# Nanobody variants against 2Fe-2S ferredoxin

Target, 2Fe-2S ferredoxin: MPKVIFLPNEDFCPEGMVVDAATGDNLLEVAHNAGVEIHHACDGSCACTTCHVIVREGFDSLNETSDQEEDMLDKAWGLEMDSRLSCQCVVGNEDLVVEIPKYNLNHANEAAH

Starting nanobody (numbered sequentially, not by an antibody scheme): EVQLVESGGGVVQPGRSLRLSCAASGFNLQYYHMSWVRQAPGKGLEWIGDITPLGKTNYNPSLKSLVTISRDDSTNTLYLQMNSLRAEDTAIYYCAKHAAYGSPEYDLWGKGTLVTVSS

Backbone model:
């Protein structure tokens, strides 16, 4: 069973969280089921950046990014090479280390809309 | 408060093995990128190796066959196993917490534990 580690984040999982997941699971749902309440302003429709995460380990085991996800990611604050929208990520066969970027930067940008 | 405390140092004969411990308090080790670093007398800092949250380890190539880093999440303790010790391994050994995943910078250091390899 692939393991998903959510790195400590002051707003969402202050001490961190480790969860057993299954291949094929939606990463945003894995987080929410574990109590790591990553934002999802567009309800997972790939129309916002509030579910933005950085996949520090296991990035290449995830499903490929779609053109829609790539376009949306270009608008995210704090974008890095390993950035994904968690609502678009499907857990593969490898363990993951997931970092949640600072909430205020992405949330404030979305809320200011 | 938040701290790292190394232990297990002392005087040891050449050829022997030694395991150092690094006890963390105030945070959970398993979520952080951690390193062991040493400083021999009169020398600069030498990186020994590190361990990632998934438990993946990387080592200084010059030390790779002699050291093993591990972690016990139930006791919140980081370990450094050293084998076939030589006089050149005499140093103060530190555990250190990386400032962020993959960062070359450390934001928390232990006080160190002295290892003396002497016949």

All structures and binding effects here were computed, not measured, and should be read as predictions.

## 1. Y31W

The Y31W substitution in the binder's CDR1 was predicted to reduce affinity sharply relative to the starting design, the first reference. Y31 had rested against target I5, P8, E15, G16 and M17, whereas the tryptophan candidate could not be placed reliably. The larger ring may not have fitted this patch, but there were no trustworthy new contacts to confirm that. Y31 stayed.

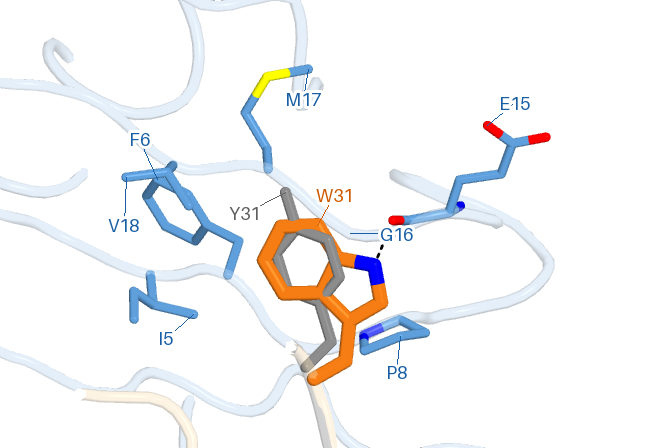
Binder Y31W near target I5, P8 and E15 to V18, with the old side chain gray, the new one orange and target residues blue. Dashes in these pictures mark polar contacts in a single prediction; a bond that most other predictions lack is treated as absent in the text.

## 2. Y32F

Our model estimated that Y32F, also in CDR1, left binding about the same. Either ring lay against target P8, suggesting that the hydroxyl added little there. Binder Y31 picked up a contact with target V18 without evident benefit. The reference was unchanged.

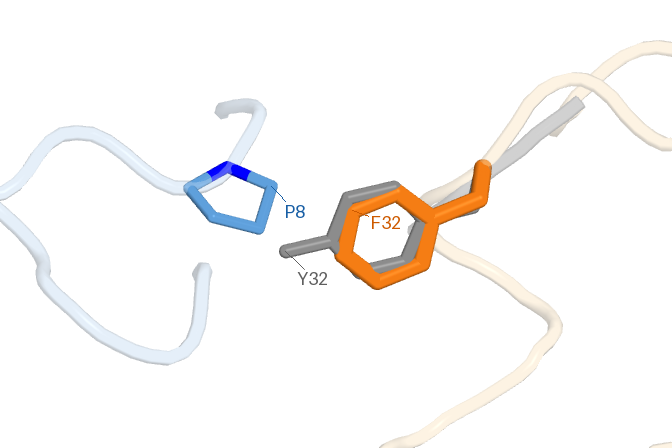
Binder Y32F beside target P8.

## 3. Y101L

The predicted binding outcome for Y101L in CDR3, compared with the reference, was a large loss. Y101 had contacted target L7, R56, E57 and V97 and hydrogen-bonded to E57. With leucine, no dependable bound arrangement emerged. Giving up both the broad ring and its hydroxyl probably removed an anchor, and the edit was dropped.

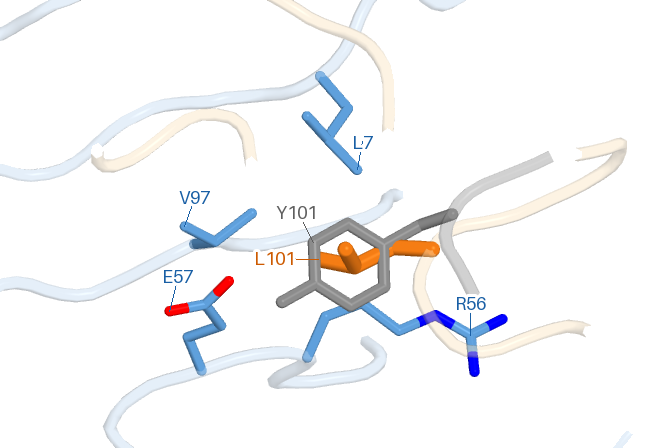
Binder Y101L with target L7, R56, E57 and V97.

## 4. Y31F

The Y31F substitution enhanced predicted affinity for the target. F31 kept the tyrosine's contacts with target I5, P8, E15, G16 and M17 and added V18. A ring of the same size without the hydroxyl plausibly suited this largely nonpolar patch better. The gain came despite the loss of a salt bridge between binder K56 and target E57. This candidate became the reference.

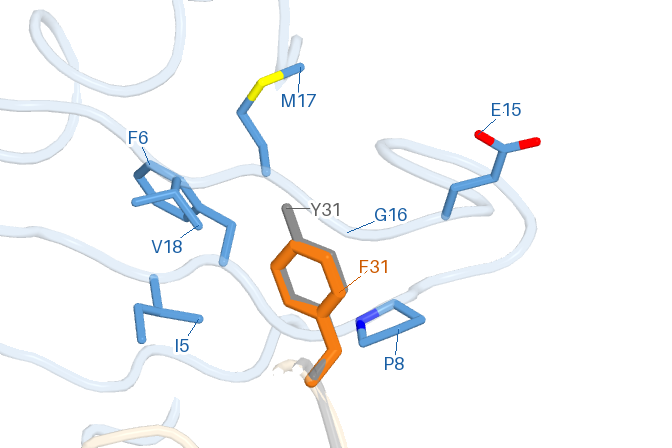
Binder Y31F with target I5, P8 and E15 to V18.

## 5. H33V

Our model estimated that H33V in CDR1 boosted binding. Neither histidine nor valine touched the target consistently, so the contacts did not explain the result. An indirect effect on the loop carrying binder F31 was one possibility. The reference now carried Y31F and H33V.

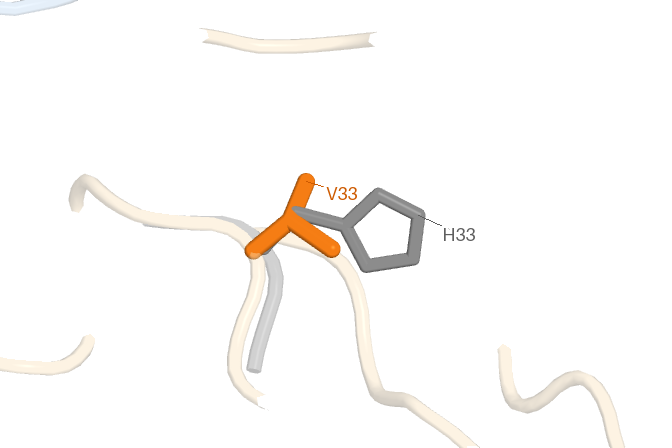
Binder H33V, with no target residue close enough to draw.

## 6. N58R

Against the new reference, the computed binding outcome for N58R in CDR2 was a wash. Asparagine had made no lasting contact with the target, and the longer, positively charged arginine found no steady partner there either. Binder P53 lost its contact with target L7 at no apparent cost. N58 was retained.

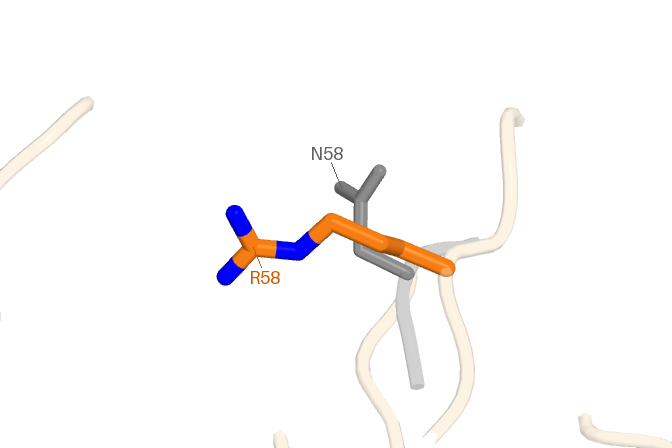
Binder N58R, with no target residue within drawing range.

## 7. Y101E

The Y101E substitution greatly reduced modelled affinity. Glutamate still lay against target R56, but the packing with L7, E57 and V97 and the hydrogen bond to E57 were gone. Its negative charge also sat near that of target E57, so repulsion likely compounded the loss of the ring. Binder P53 separated from target L7 as well. The edit was discarded.

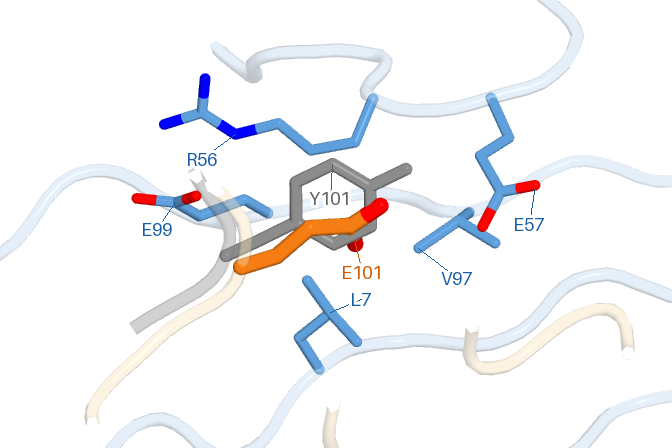
Binder Y101E with target L7, R56, E57, V97 and E99.

## 8. F31L

Our model estimated that F31L diminished binding. Leucine held on to target P8 and G16 but gave up I5, E15, M17 and V18. Elsewhere, binder Q30 gained a contact with target I5, and binder P53 lost target L7. Hydrophobic character alone was apparently not enough to replace the phenyl ring, and F31 stayed.

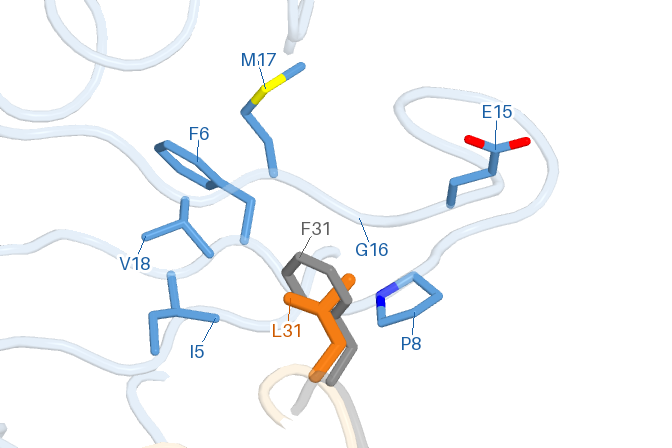
Binder F31L with target I5, P8 and E15 to V18.

## 9. L54V

For L54V in CDR2, predicted binding came out about level with the reference. Leucine had touched target I5, E57, D95 and V97, and the shorter valine kept all but I5. Neighbouring binder P53 took up contact with target I5, which may have compensated. The edit was not carried forward.

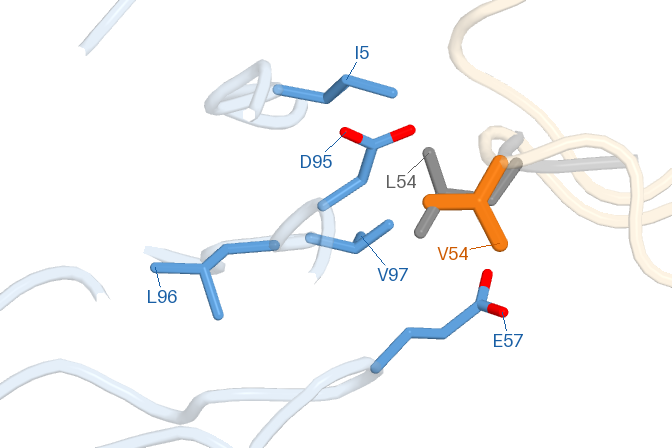
Binder L54V with target I5, E57, D95, L96 and V97.

## 10. Y101W

The Y101W substitution was predicted to reduce affinity. Tryptophan preserved the packing against target L7, R56, E57 and V97 but not the hydrogen bond to E57. The setback was milder than with leucine or glutamate, suggesting that an aromatic surface did part of the work here and the tyrosine hydroxyl added to it. Y101 remained.

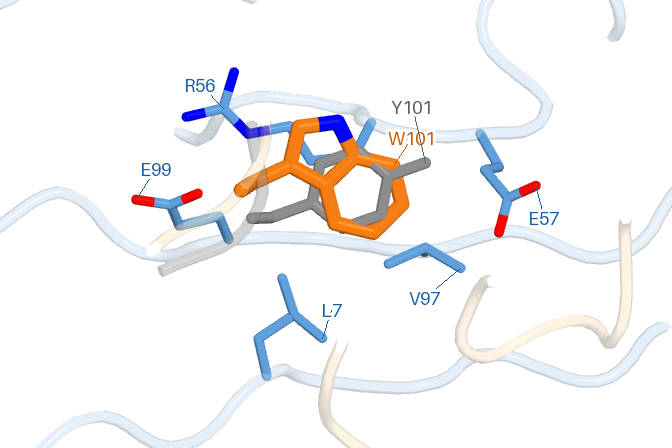
Binder Y101W with target L7, R56, E57, V97 and E99.

## 11. Q30E

Our model estimated that Q30E in CDR1 made little difference to binding. Glutamine only grazed target V18, as did the similarly sized glutamate, so the added charge probably had little to act on. The contact between binder P53 and target L7 lapsed. The reference kept Q30.

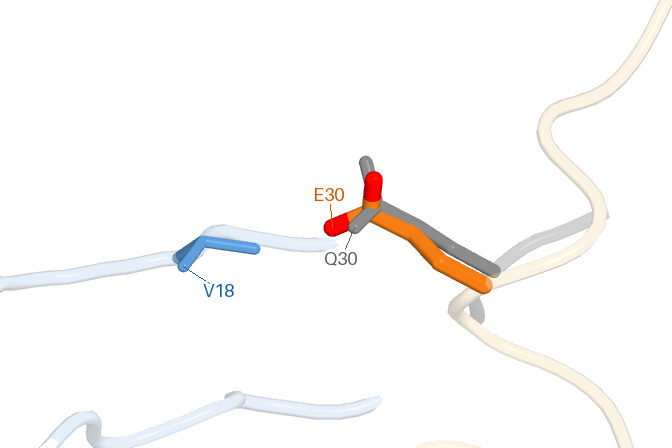
Binder Q30E beside target V18.

## 12. F31I

The modelled binding outcome for F31I, set against the reference, was a heavy loss. Isoleucine reached only target I5 and P8, losing the stretch from E15 to V18. Binder Q30 gained target I5, while binder L54 lost I5 and binder P53 lost target L7. The branched side chain may therefore have disturbed CDR2 packing as well as covering less surface itself. The edit was dropped.

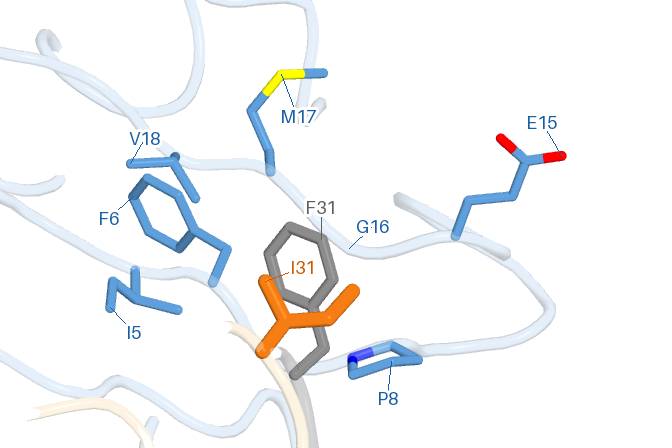
Binder F31I with target I5, P8 and E15 to V18.

## 13. F31V

The F31V substitution was roughly neutral for predicted affinity. Like isoleucine, valine kept only target I5 and P8 from the ring's footprint, and binder P53 lost target L7. This time, however, binder Q30 and P53 both gained target I5, and binder L54 retained it. Neighbours closing around the smaller side chain may have compensated, though the contacts only partly explained so wide a gap between similar residues. F31 stayed in the reference.

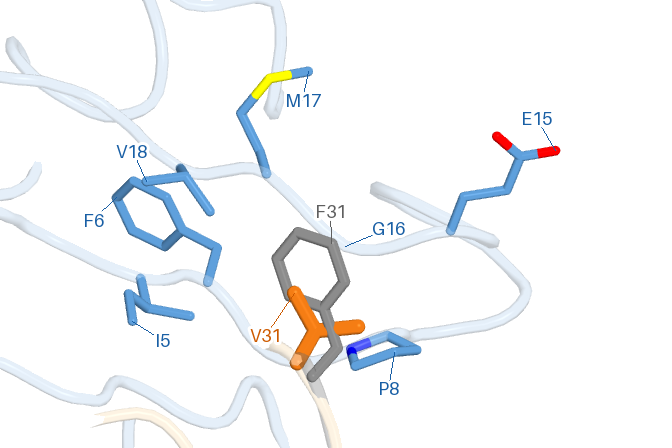
Binder F31V with target I5, P8 and E15 to V18.

## 14. F31H

Our model estimated that F31H severely diminished binding. Histidine touched target P8 and G16 and hydrogen-bonded to the E15 backbone, but lost I5, M17 and V18. Binder Q30 gained target I5, and binder P53 lost target L7. The new bond seemingly did not repay the cost of putting a polar ring on a mostly nonpolar surface. The candidate was set aside.

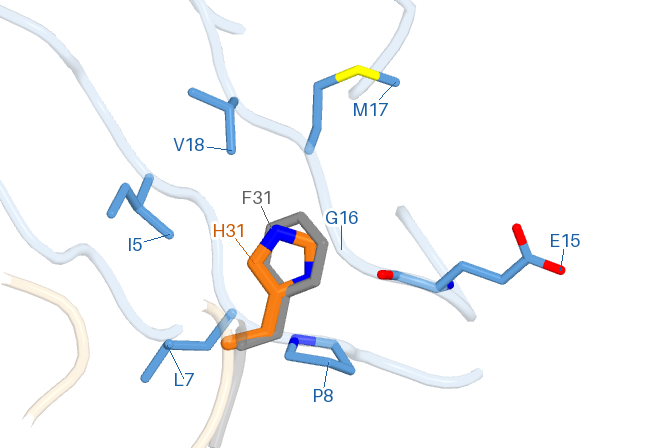
Binder F31H with target I5, L7, P8 and E15 to V18.

## 15. Q30I

The predicted binding outcome for Q30I, relative to the reference, was a gain. Where glutamine had merely brushed target V18, isoleucine settled against both I5 and V18. These nonpolar strand residues also contacted binder F31, so the edit probably extended the same hydrophobic cluster. Binder P53 lost target L7, which again appeared dispensable. This candidate became the reference, carrying Q30I, Y31F and H33V.

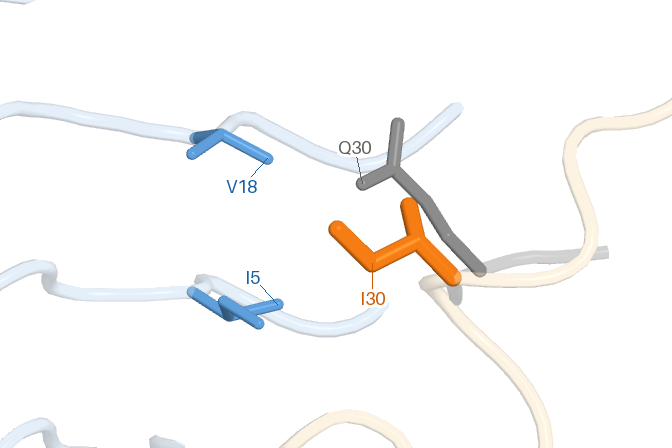
Binder Q30I beside target I5 and V18.

## 16. F31H with I30 present

On this reference, the F31H substitution strongly reduced computed affinity. Histidine hydrogen-bonded to the backbone of target F6 and E15 and lay against P8, G16 and M17, but lacked phenylalanine's contacts with I5 and V18. Histidine had now fared badly beside both binder Q30 and I30, suggesting that backbone hydrogen bonds were a poor trade for nonpolar packing here. F31 was kept.

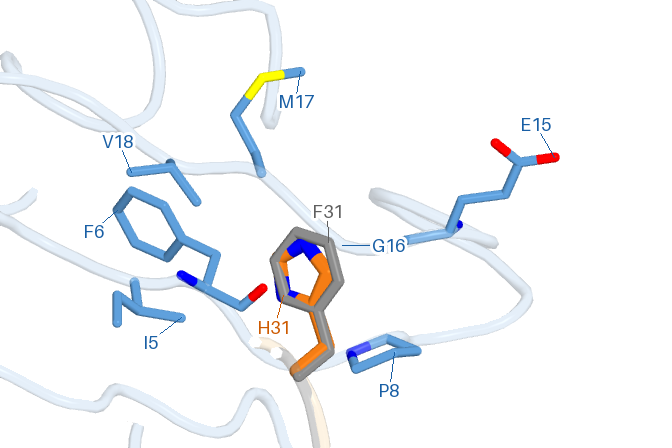
Binder F31H with target I5, F6, P8 and E15 to V18.

## 17. F31T

Our model estimated that F31T weakened binding. Of the target patch that phenylalanine had covered, threonine touched only P8. Small size alone was an unlikely cause, since the similarly shaped valine had been tolerated. The polar hydroxyl may have been the difference, although valine had been assessed before Q30I was added. The reference stood.

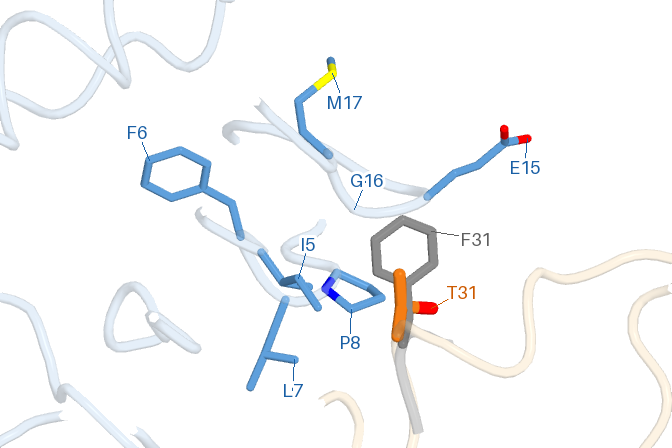
Binder F31T with target I5 to P8 and E15 to M17.

## 18. Y101P

Compared with the reference, Y101P brought a large loss in predicted binding. Proline contacted target L7, R56 and E99, but lost the packing with E57 and V97 and the hydrogen bond to E57. Binder L54 also lost contact with target L96. Proline offered neither an aromatic ring nor a hydroxyl, and its constrained backbone may have reshaped CDR3. Y101 was retained.

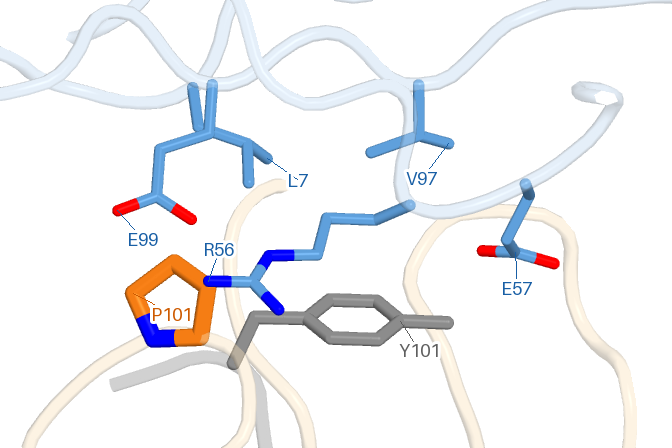
Binder Y101P with target L7, R56, E57, V97 and E99.

## Final design and the target's preferences

Candidate 15, carrying Q30I, Y31F and H33V, ranked best overall. It was predicted to bind far better than the starting nanobody, and its interface was modelled with confidence.

Final sequence: EVQLVESGGGVVQPGRSLRLSCAASGFNLIFYVMSWVRQAPGKGLEWIGDITPLGKTNYNPSLKSLVTISRDDSTNTLYLQMNSLRAEDTAIYYCAKHAAYGSPEYDLWGKGTLVTVSS

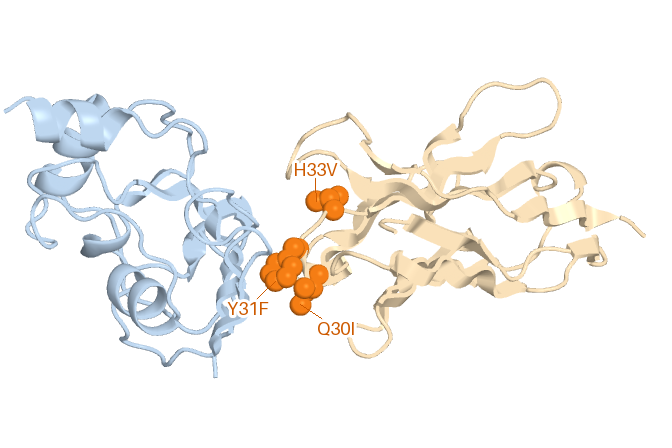
The final complex, with the target pale blue, the binder pale orange and the side chains that differ from the start shown as orange spheres.

In CDR1, the predictions favored nonpolar side chains over the target surface formed by I5, P8 and E15 to V18. Phenylalanine at binder position 31 covered it most fully, and isoleucine at 30 extended the packing. Valine was the only replacement to match F31, so fit seemed to matter alongside hydrophobicity. Binder position 32 accepted tyrosine or phenylalanine against target P8, and valine was preferred to histidine at 33 despite making no steady contact.

In CDR3, the predictions favored tyrosine at 101, which combined packing across target L7, R56 and V97 with a hydrogen bond to E57. CDR2 engaged that same target glutamate through hydrogen bonds from binder T52, which was never varied, and the L54 backbone. Either leucine or valine served at binder position 54, against target D95 and V97.

Adding charge at binder position 30 or 58 brought no predicted benefit. The choices to avoid were tryptophan, histidine, isoleucine and, less severely, leucine and threonine at binder position 31, along with every replacement tried at 101, especially leucine, proline or a glutamate next to target E57.